# Nanobody edits against a molybdopterin synthase subunit

The target is the molybdopterin synthase sulfur carrier subunit from Opitutae, and the binder is a nanobody. All structures and binding outcomes here come from computer prediction, not from experimental measurement.

Target: MQITFRYTSQLATAAGAAEEMVEVENGSSLVDLLRDLAAKHDTDFSKFVVDKDGNVAPTLVVAVNGSQVSFEELVSLDKDSEVMLITPMSGG

Starting design: QVQLQESGGGLVQPGGSLRLSCAASGSISSFKRVGWYRQPPGKQREWVATILKRGLREYADSVKGRFAISRDNAKNTVYLQMNDLKPEDTAVYYCNAKDDGGESWGQGTQVTVSS

Here is the predicted structure of the unmutated complex.
């Protein structure tokens, strides 16, 4: 299934694009997907997405199809989705 | 250092299909990324597809919708399913694996698409 990542401000600059399309297995964990996404980019991008231990950065806001998600529970993706990554400090 | 060996290349007519295999001597699941590259005759090697450690996959625009990368961790093998092949897909296809310790390349397998 296809996932479209959309980036704002600092993330878009660090990624070199406002969006990226990737392909994943049905039922993929959002956290694992963010770990893979961070691993394909350099530290200017990955520092906003994951911490040193590979956990989702506490300041990152993630919305799936327009609805914000929490990483205190497992989030799995089972259909083509749009995932927006927002850094609250970069919003201004 | 892991050794990689490609197989499954051959001669095929336009519109045909091939499945390439990349067998690893060690655990393929420990690599951050595994991918396929190709070198067309007289041209530079170009990226085709990548699969990341946790299953994120990406494709070059020229092969999207026609090629599919997959991994079988139990067999230590990565596959490239190539459908709707075109003459411009003719190349030597190389498997590549990357981790923190370095990068490994296979020896390549020839794919020829000709009528």
């Amino acid at each position: 299934m296809q996932i479209t990542f959309r980036y704002t401000s600092q993330l878009a600059t660090a990624a070199g694009a406002a969006e990226e399309m990737v392909e994943v297995e049905n039922g993929s964990s959002l956290v694992d997907l963010l770990r893979d996404l961070a691993a394909k980019h350099d530290t200017d991008f990955s520092k906003f997405v994951v911490d040193k231990d590979g956990n989702v950065a506490p300041t990152l806001v993630v919305a799936v199809n327009g609805s914000q998600v929490s990483f205190e529970e497992l989030v799995s993706l089972d259909k083509d989705s749009e995932v927006m990554l927002i850094t609250p400090m970069s919003g201004g | 250092q892991v050794q990689l060996q490609e197989s499954g290349g051959g001669l095929v007519q336009p519109g045909g299909s091939l499945r390439l295999s990349c067998a690893a001597s060690g655990s393929i699941s420990s690599f951050k990324r595994v991918g396929w590259y190709r070198q067309p005759p007289g041209k530079q090697r170009e990226w085709v597809a990548t699969i990341l450690k946790r299953g994120l996959r990406e494709y070059a625009d020229s092969v999207k919708g026609r090629f599919a990368i997959s991994r079988d961790n139990a067999k230590n093998t990565v596959y490239l399913q190539m459908n709707d092949l075109k003459p411009e897909d003719t190349a030597v296809y190389y498997c590549n694996a990357k981790d923190d310790g370095g990068e490994s390349w296979g020896q390549g397998t020839q794919v020829t698409v000709s009528s």

Residues are numbered sequentially along each chain, not by an antibody scheme. The starting design sits with its CDR2 across a target helix and the neighbouring strand. On the helix, binder L52 rests against target D36, while binder R54 forms salt bridges with D32 and D36, close to the like-charged R35. The binder backbone at 54 to 56 hydrogen-bonds to target D36, and binder L56 lies against target V22, D36 and L37.

Along the strand, binder R57 and Y59 engage target E23. Binder E58 pairs with target K40 but also lies near the acidic E20.

Each variant is made from, and compared with, the working design: the best one so far.

## 1. R54→H/L56→N

The R54→H/L56→N variant is predicted to lose a great deal of affinity. No reliable pose emerges, so only the old contacts can guide us. Histidine is shorter than arginine and mostly uncharged, which probably costs the salt bridges to target D32 and D36. Asparagine puts a polar amide where leucine met target V22 and L37. Either edit could be responsible.

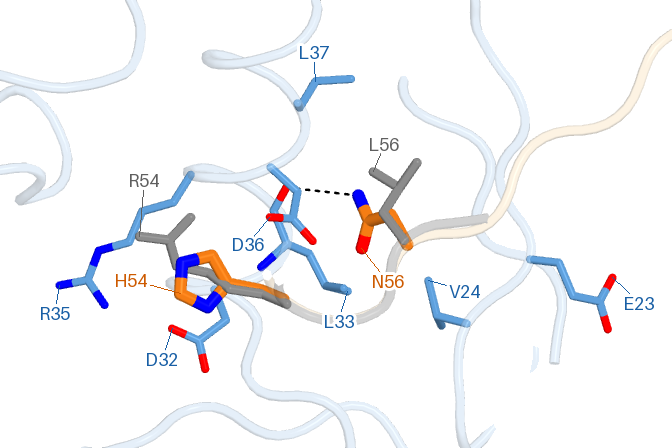
R54→H/L56→N near target D32, R35, D36 and L37, with old side chains gray, new ones orange and target residues blue. Here and below, any dashes link polar atoms that lie close in one sampled model; the text goes by what most predictions agree on, which may be fewer bonds.

## 2. L52→S/R57→Y

The computed call for L52→S/R57→Y is a large loss. The model cannot place this binder with confidence. Serine offers less surface to target D36 than leucine does, and tyrosine cannot reproduce the arginine's salt bridge to target E23. The two effects cannot be separated here.

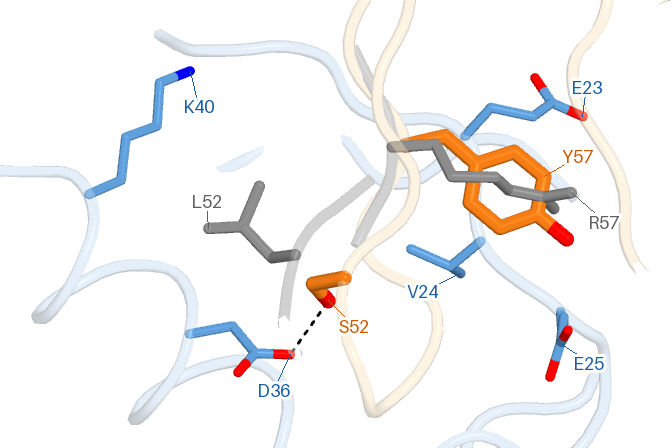
L52→S/R57→Y with target E23, E25, D36 and K40.

## 3. L52→K

L52→K is expected to make the nanobody bind far worse. This single edit is enough to leave the pose uncertain. Lysine might seem a natural partner for target D36, but target K40 is also nearby. Repulsion, or the cost of partly burying a charge, may outweigh any attraction.

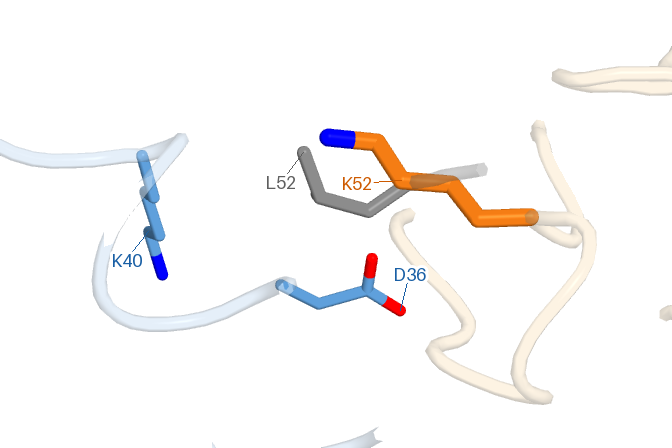
L52→K beside target D36 and K40.

## 4. L52→Y/R54→Y

For L52→Y/R54→Y, the predicted binding outlook is positive. Binder Y52 reaches beyond target D36 to A39 and K40. Binder Y54 gives up the arginine's salt bridges but still lies against target D32, R35 and D36, with its backbone hydrogen bond intact. Elsewhere, binder R57 gains contact with target E25, and binder L56 loses touch with target L37.

Broad rings may cover this helix face better, and removing the positive charge beside target R35 may also help. Neither edit is isolated, and both enter the working design.

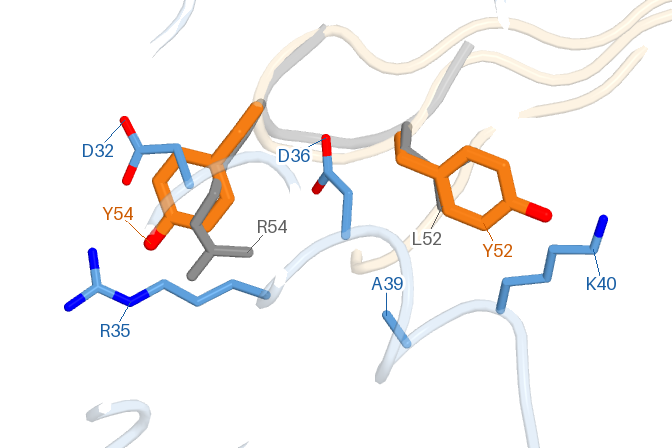
L52→Y/R54→Y against target D32, R35, D36, A39 and K40.

## 5. Y54→F/L56→P

The Y54→F/L56→P variant shows a steep drop in predicted affinity. It has no dependable pose. Phenylalanine removes only a hydroxyl, whereas proline constrains the loop and lacks a backbone NH, at a position whose backbone bonds to target D36. Proline is the likelier cause, though the pair cannot establish that.

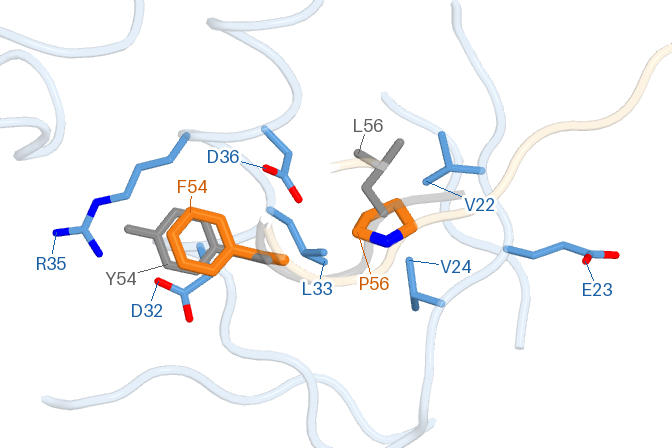
Y54→F/L56→P near target V22, D32, R35 and D36.

## 6. L56→G

The modelled result for L56→G is a large loss. Glycine keeps the backbone hydrogen bond to target D36 but loses the leucine's packing against V22 and D36. Binder Y52 also slips away from target A39. The backbone bond alone appears insufficient: position 56 seems to need a side chain filling the space between strand and helix.

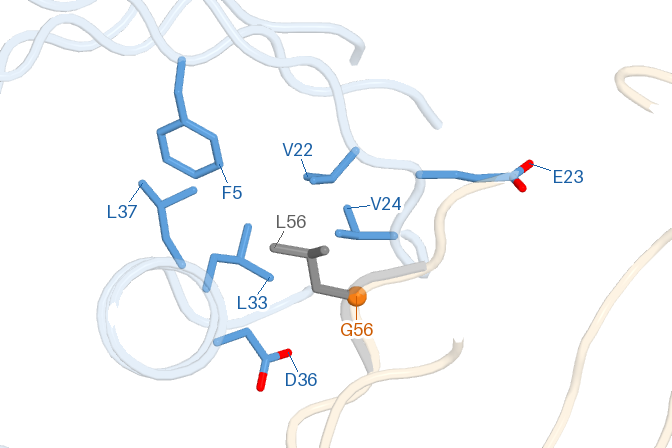
L56→G amid target V22, L33, D36 and L37.

## 7. L56→Y/Y59→F

L56→Y/Y59→F is predicted to make the nanobody bind worse. Binder Y56 meets the same target residues as leucine, V22 and D36, so its bulk adds no partners. Binder F59, lacking a hydroxyl, loses the hydrogen bond to target E23, and the backbone bond between binder R57 and E23 also disappears. Binder E58 no longer sits near target E20. A looser hold on the strand is a plausible cause, through either edit.

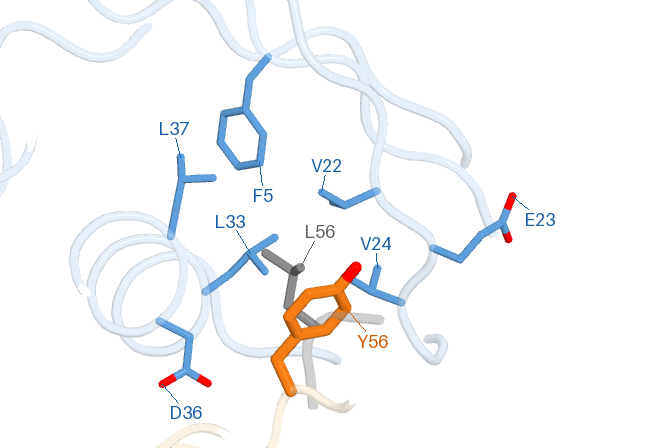
L56→Y amid target V22, E23, L33, D36 and L37.

## 8. G101→Y

The computed outlook for G101→Y is neutral. This CDR3 position makes no lasting target contact as either glycine or tyrosine. Binder R57 loses its salt bridge and packing with target E25, which suggests that this pairing is dispensable. The edit is not carried forward.

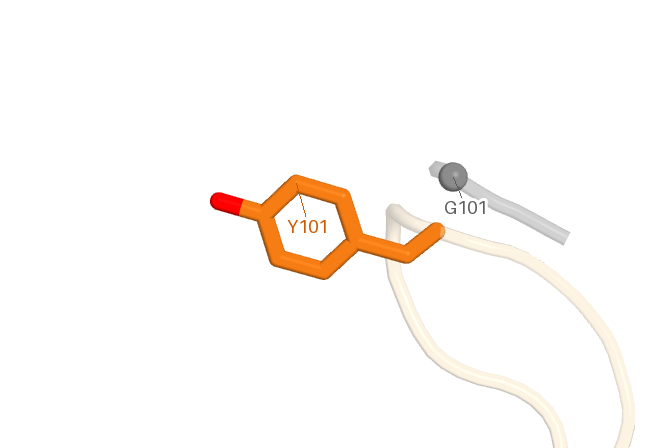
G101→Y, with no target residue close enough to draw.

## 9. R33→V/Y52→P

The R33→V/Y52→P variant is expected to lose much of its affinity. In CDR1, binder R33 only grazes target A39 and K40, whereas valine settles against A39. Binder P52 retains target D36 but gives up A39 and K40, and binder R57 stops packing against target E25.

Binder L56 actually gains contact with target F5, L33 and L37, so new contacts do not guarantee a better design. Losing the tyrosine's coverage, or distorting CDR2 with proline, may matter more.

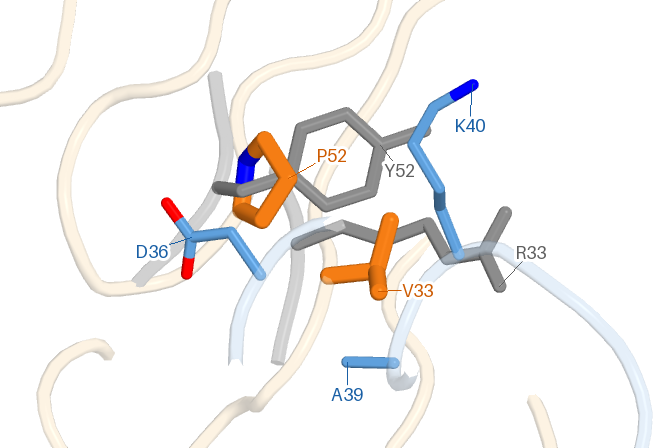
R33→V/Y52→P beside target D36, A39 and K40.

## 10. R33→K

The prediction for R33→K is essentially no change. Lysine preserves the charge and drops the arginine's marginal contacts with target A39 and K40. Binder R57 trades packing against target E25 for a hydrogen bond to the target V24 backbone, and binder E58 is no longer close to target E20. Position 33 looks peripheral, and the working design keeps arginine.

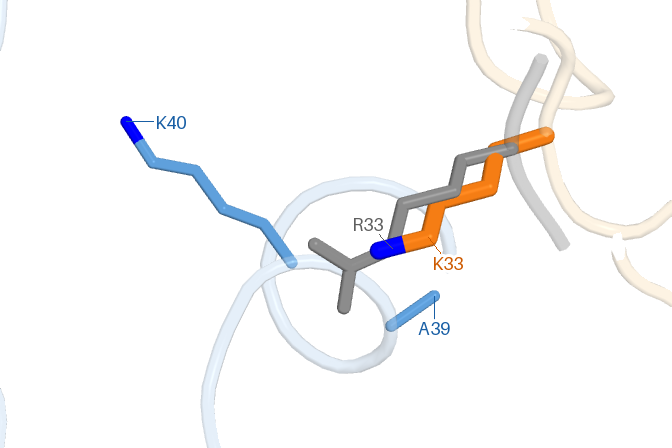
R33→K near target A39 and K40.

## 11. R57→N

R57→N makes the nanobody bind far worse in the model. Arginine forms salt bridges with target E23 and E25, lies against both, and pairs its backbone with that of E23. Asparagine sustains none of this, not even the backbone bond. A long, positive side chain probably helps hold this stretch of CDR2 against the acidic strand.

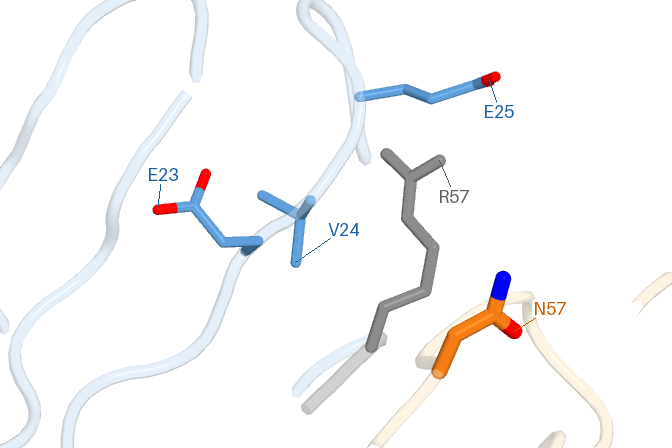
R57→N alongside target E23, V24 and E25.

## 12. L56→M

For L56→M, the computed outlook is favorable. Methionine keeps the leucine's contacts with target V22 and D36, including the backbone bond, and adds L33 and L37. Its unbranched, flexible chain seems able to reach into the hydrophobic groove between strand and helix, where the bulkier tyrosine found no new partners. M56 joins the working design.

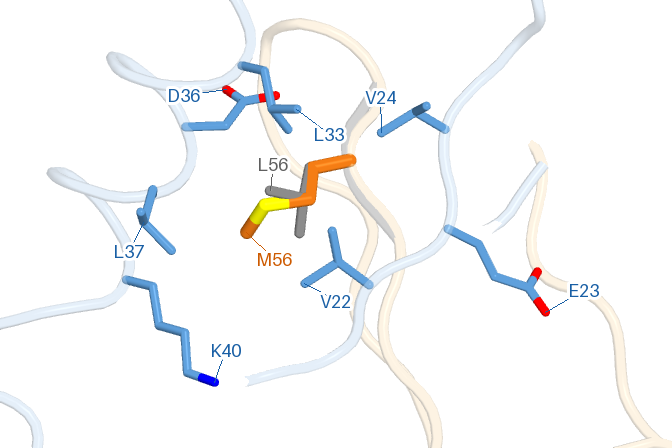
L56→M amid target V22, V24, L33, D36, L37 and K40.

## 13. Y52→L/Y54→L

The Y52→L/Y54→L variant suffers a large fall in predicted affinity. Binder L52 still meets target D36 and K40, but both it and binder K32 are now out of contact with target A39. Binder L54 keeps all the tyrosine's partners. These modest changes do not fully explain so large a loss, though leucines may cover the helix less well than aromatic rings.

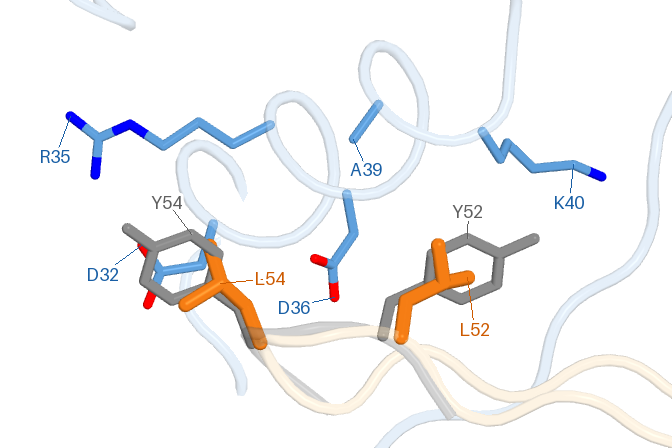
Y52→L/Y54→L against target D32, R35, D36, A39 and K40.

## 14. K53→Y/E58→Y

The computed call for K53→Y/E58→Y is a loss. Binder position 53 bonds to target D36 through its backbone both before and after. Binder Y58 replaces the salt bridge to target K40 with hydrogen bonds to E20 and K40, and still touches V22. Meanwhile, binder M56 gains target K40 but loses L33. The ring at 58 may nudge methionine out of the groove, although the edit at 53 could also contribute.

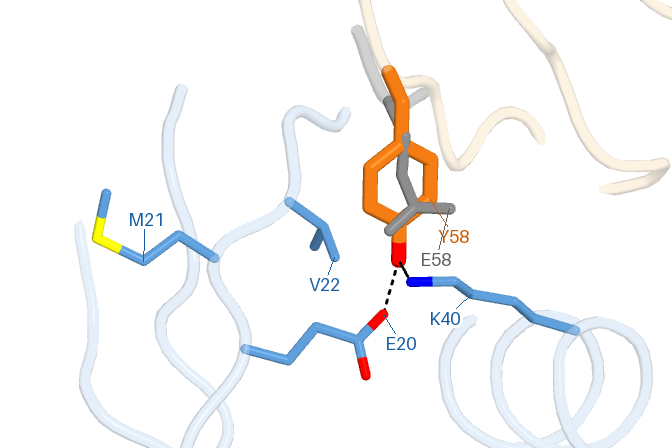
E58→Y near target E20, M21, V22 and K40.

## 15. Y54→N/E58→Q

Y54→N/E58→Q is expected to make the nanobody bind much worse. The model settles on no trustworthy pose. Asparagine removes the ring covering target D32, R35 and D36, while glutamine removes the charge that pairs with target K40. The lost ring would fit the preceding leucine result, but neither edit is tested alone.

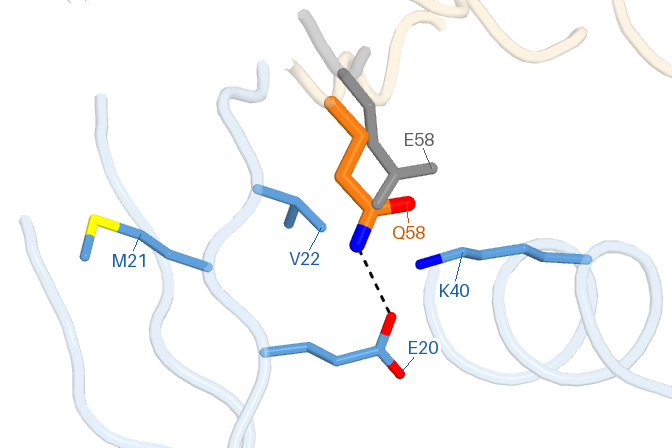
E58→Q near target E20, M21, V22 and K40.

## 16. R33→K/E58→T

The predicted outlook for R33→K/E58→T is positive. Binder T58 still rests against target V22 and K40, shedding both the salt bridge to K40 and the like-charge proximity to E20. Binder M56 gains contact with target K40. Binder K33 only brushes target A39, and binder K32 loses its contact there.

R33→K was neutral in an earlier background, which points toward threonine without proving it. A compact, uncharged residue may fit here while leaving room for M56. Both edits are carried forward.

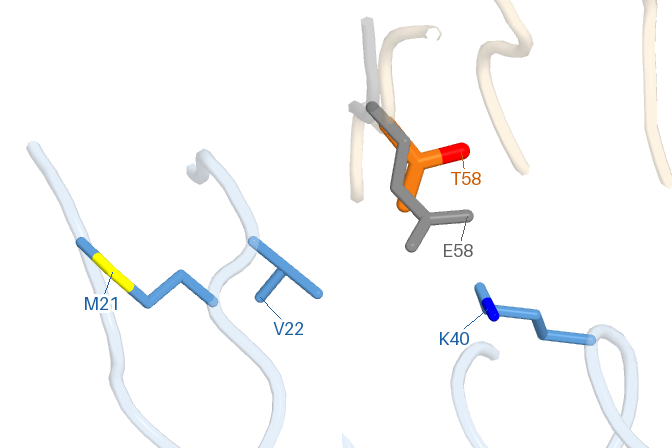
E58→T beside target M21, V22 and K40.

## 17. F31→L/G102→S

The F31→L/G102→S variant keeps about the same predicted affinity. Neither binder position, in CDR1 and CDR3 respectively, makes steady contact with the target before or after, which probably explains the indifference. The working design stays as it is.

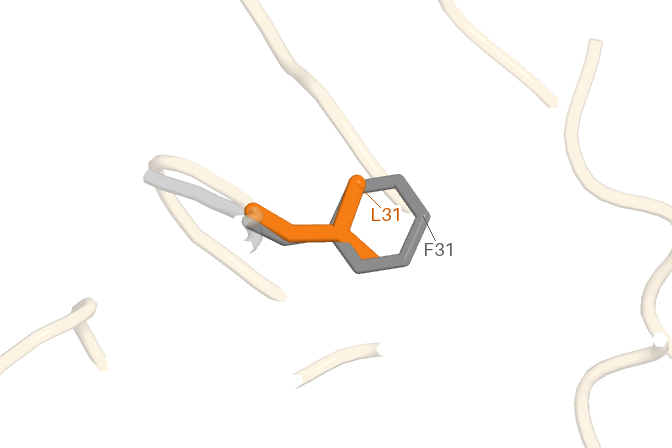
F31→L, with no target residue close enough to draw.

## The final design

The best design overall is variant 16, which differs from the start by R33→K/L52→Y/R54→Y/L56→M/E58→T. It is predicted to bind far better than the starting design, and its interface is modelled with confidence.

Final design: QVQLQESGGGLVQPGGSLRLSCAASGSISSFKKVGWYRQPPGKQREWVATIYKYGMRTYADSVKGRFAISRDNAKNTVYLQMNDLKPEDTAVYYCNAKDDGGESWGQGTQVTVSS

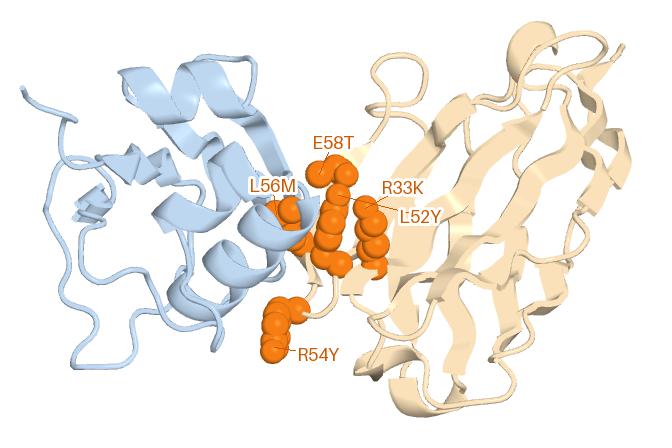
The whole final complex, with the target pale blue, the binder pale orange and side chains that differ from the start as orange spheres.

## What this target wants

The predictions favor an interface carried by binder positions 52 to 59. On the helix, they favor tyrosines at 52 and 54, supported as a pair, covering target D32, R35, D36, A39 and K40. Beside them, the binder backbone at 53 to 56 hydrogen-bonds to target D36.

Position 56 does best with a flexible hydrophobic side chain: methionine reaches target V22, V24, L33 and L37. Along the strand, the predictions favor arginine at 57 for target E23, and probably the hydroxyl of binder Y59 as well. At 58, a small, uncharged threonine appears preferable to keeping the salt bridge with target K40.

The clearest things to avoid are lysine at 52, glycine at 56 and asparagine at 57, each strongly disfavored on its own. Prolines in CDR2 and non-aromatic replacements for the helix-facing tyrosines also fare badly, though only in combined edits. The changes tried at binder positions 31, 101 and 102, away from the interface, make little predicted difference.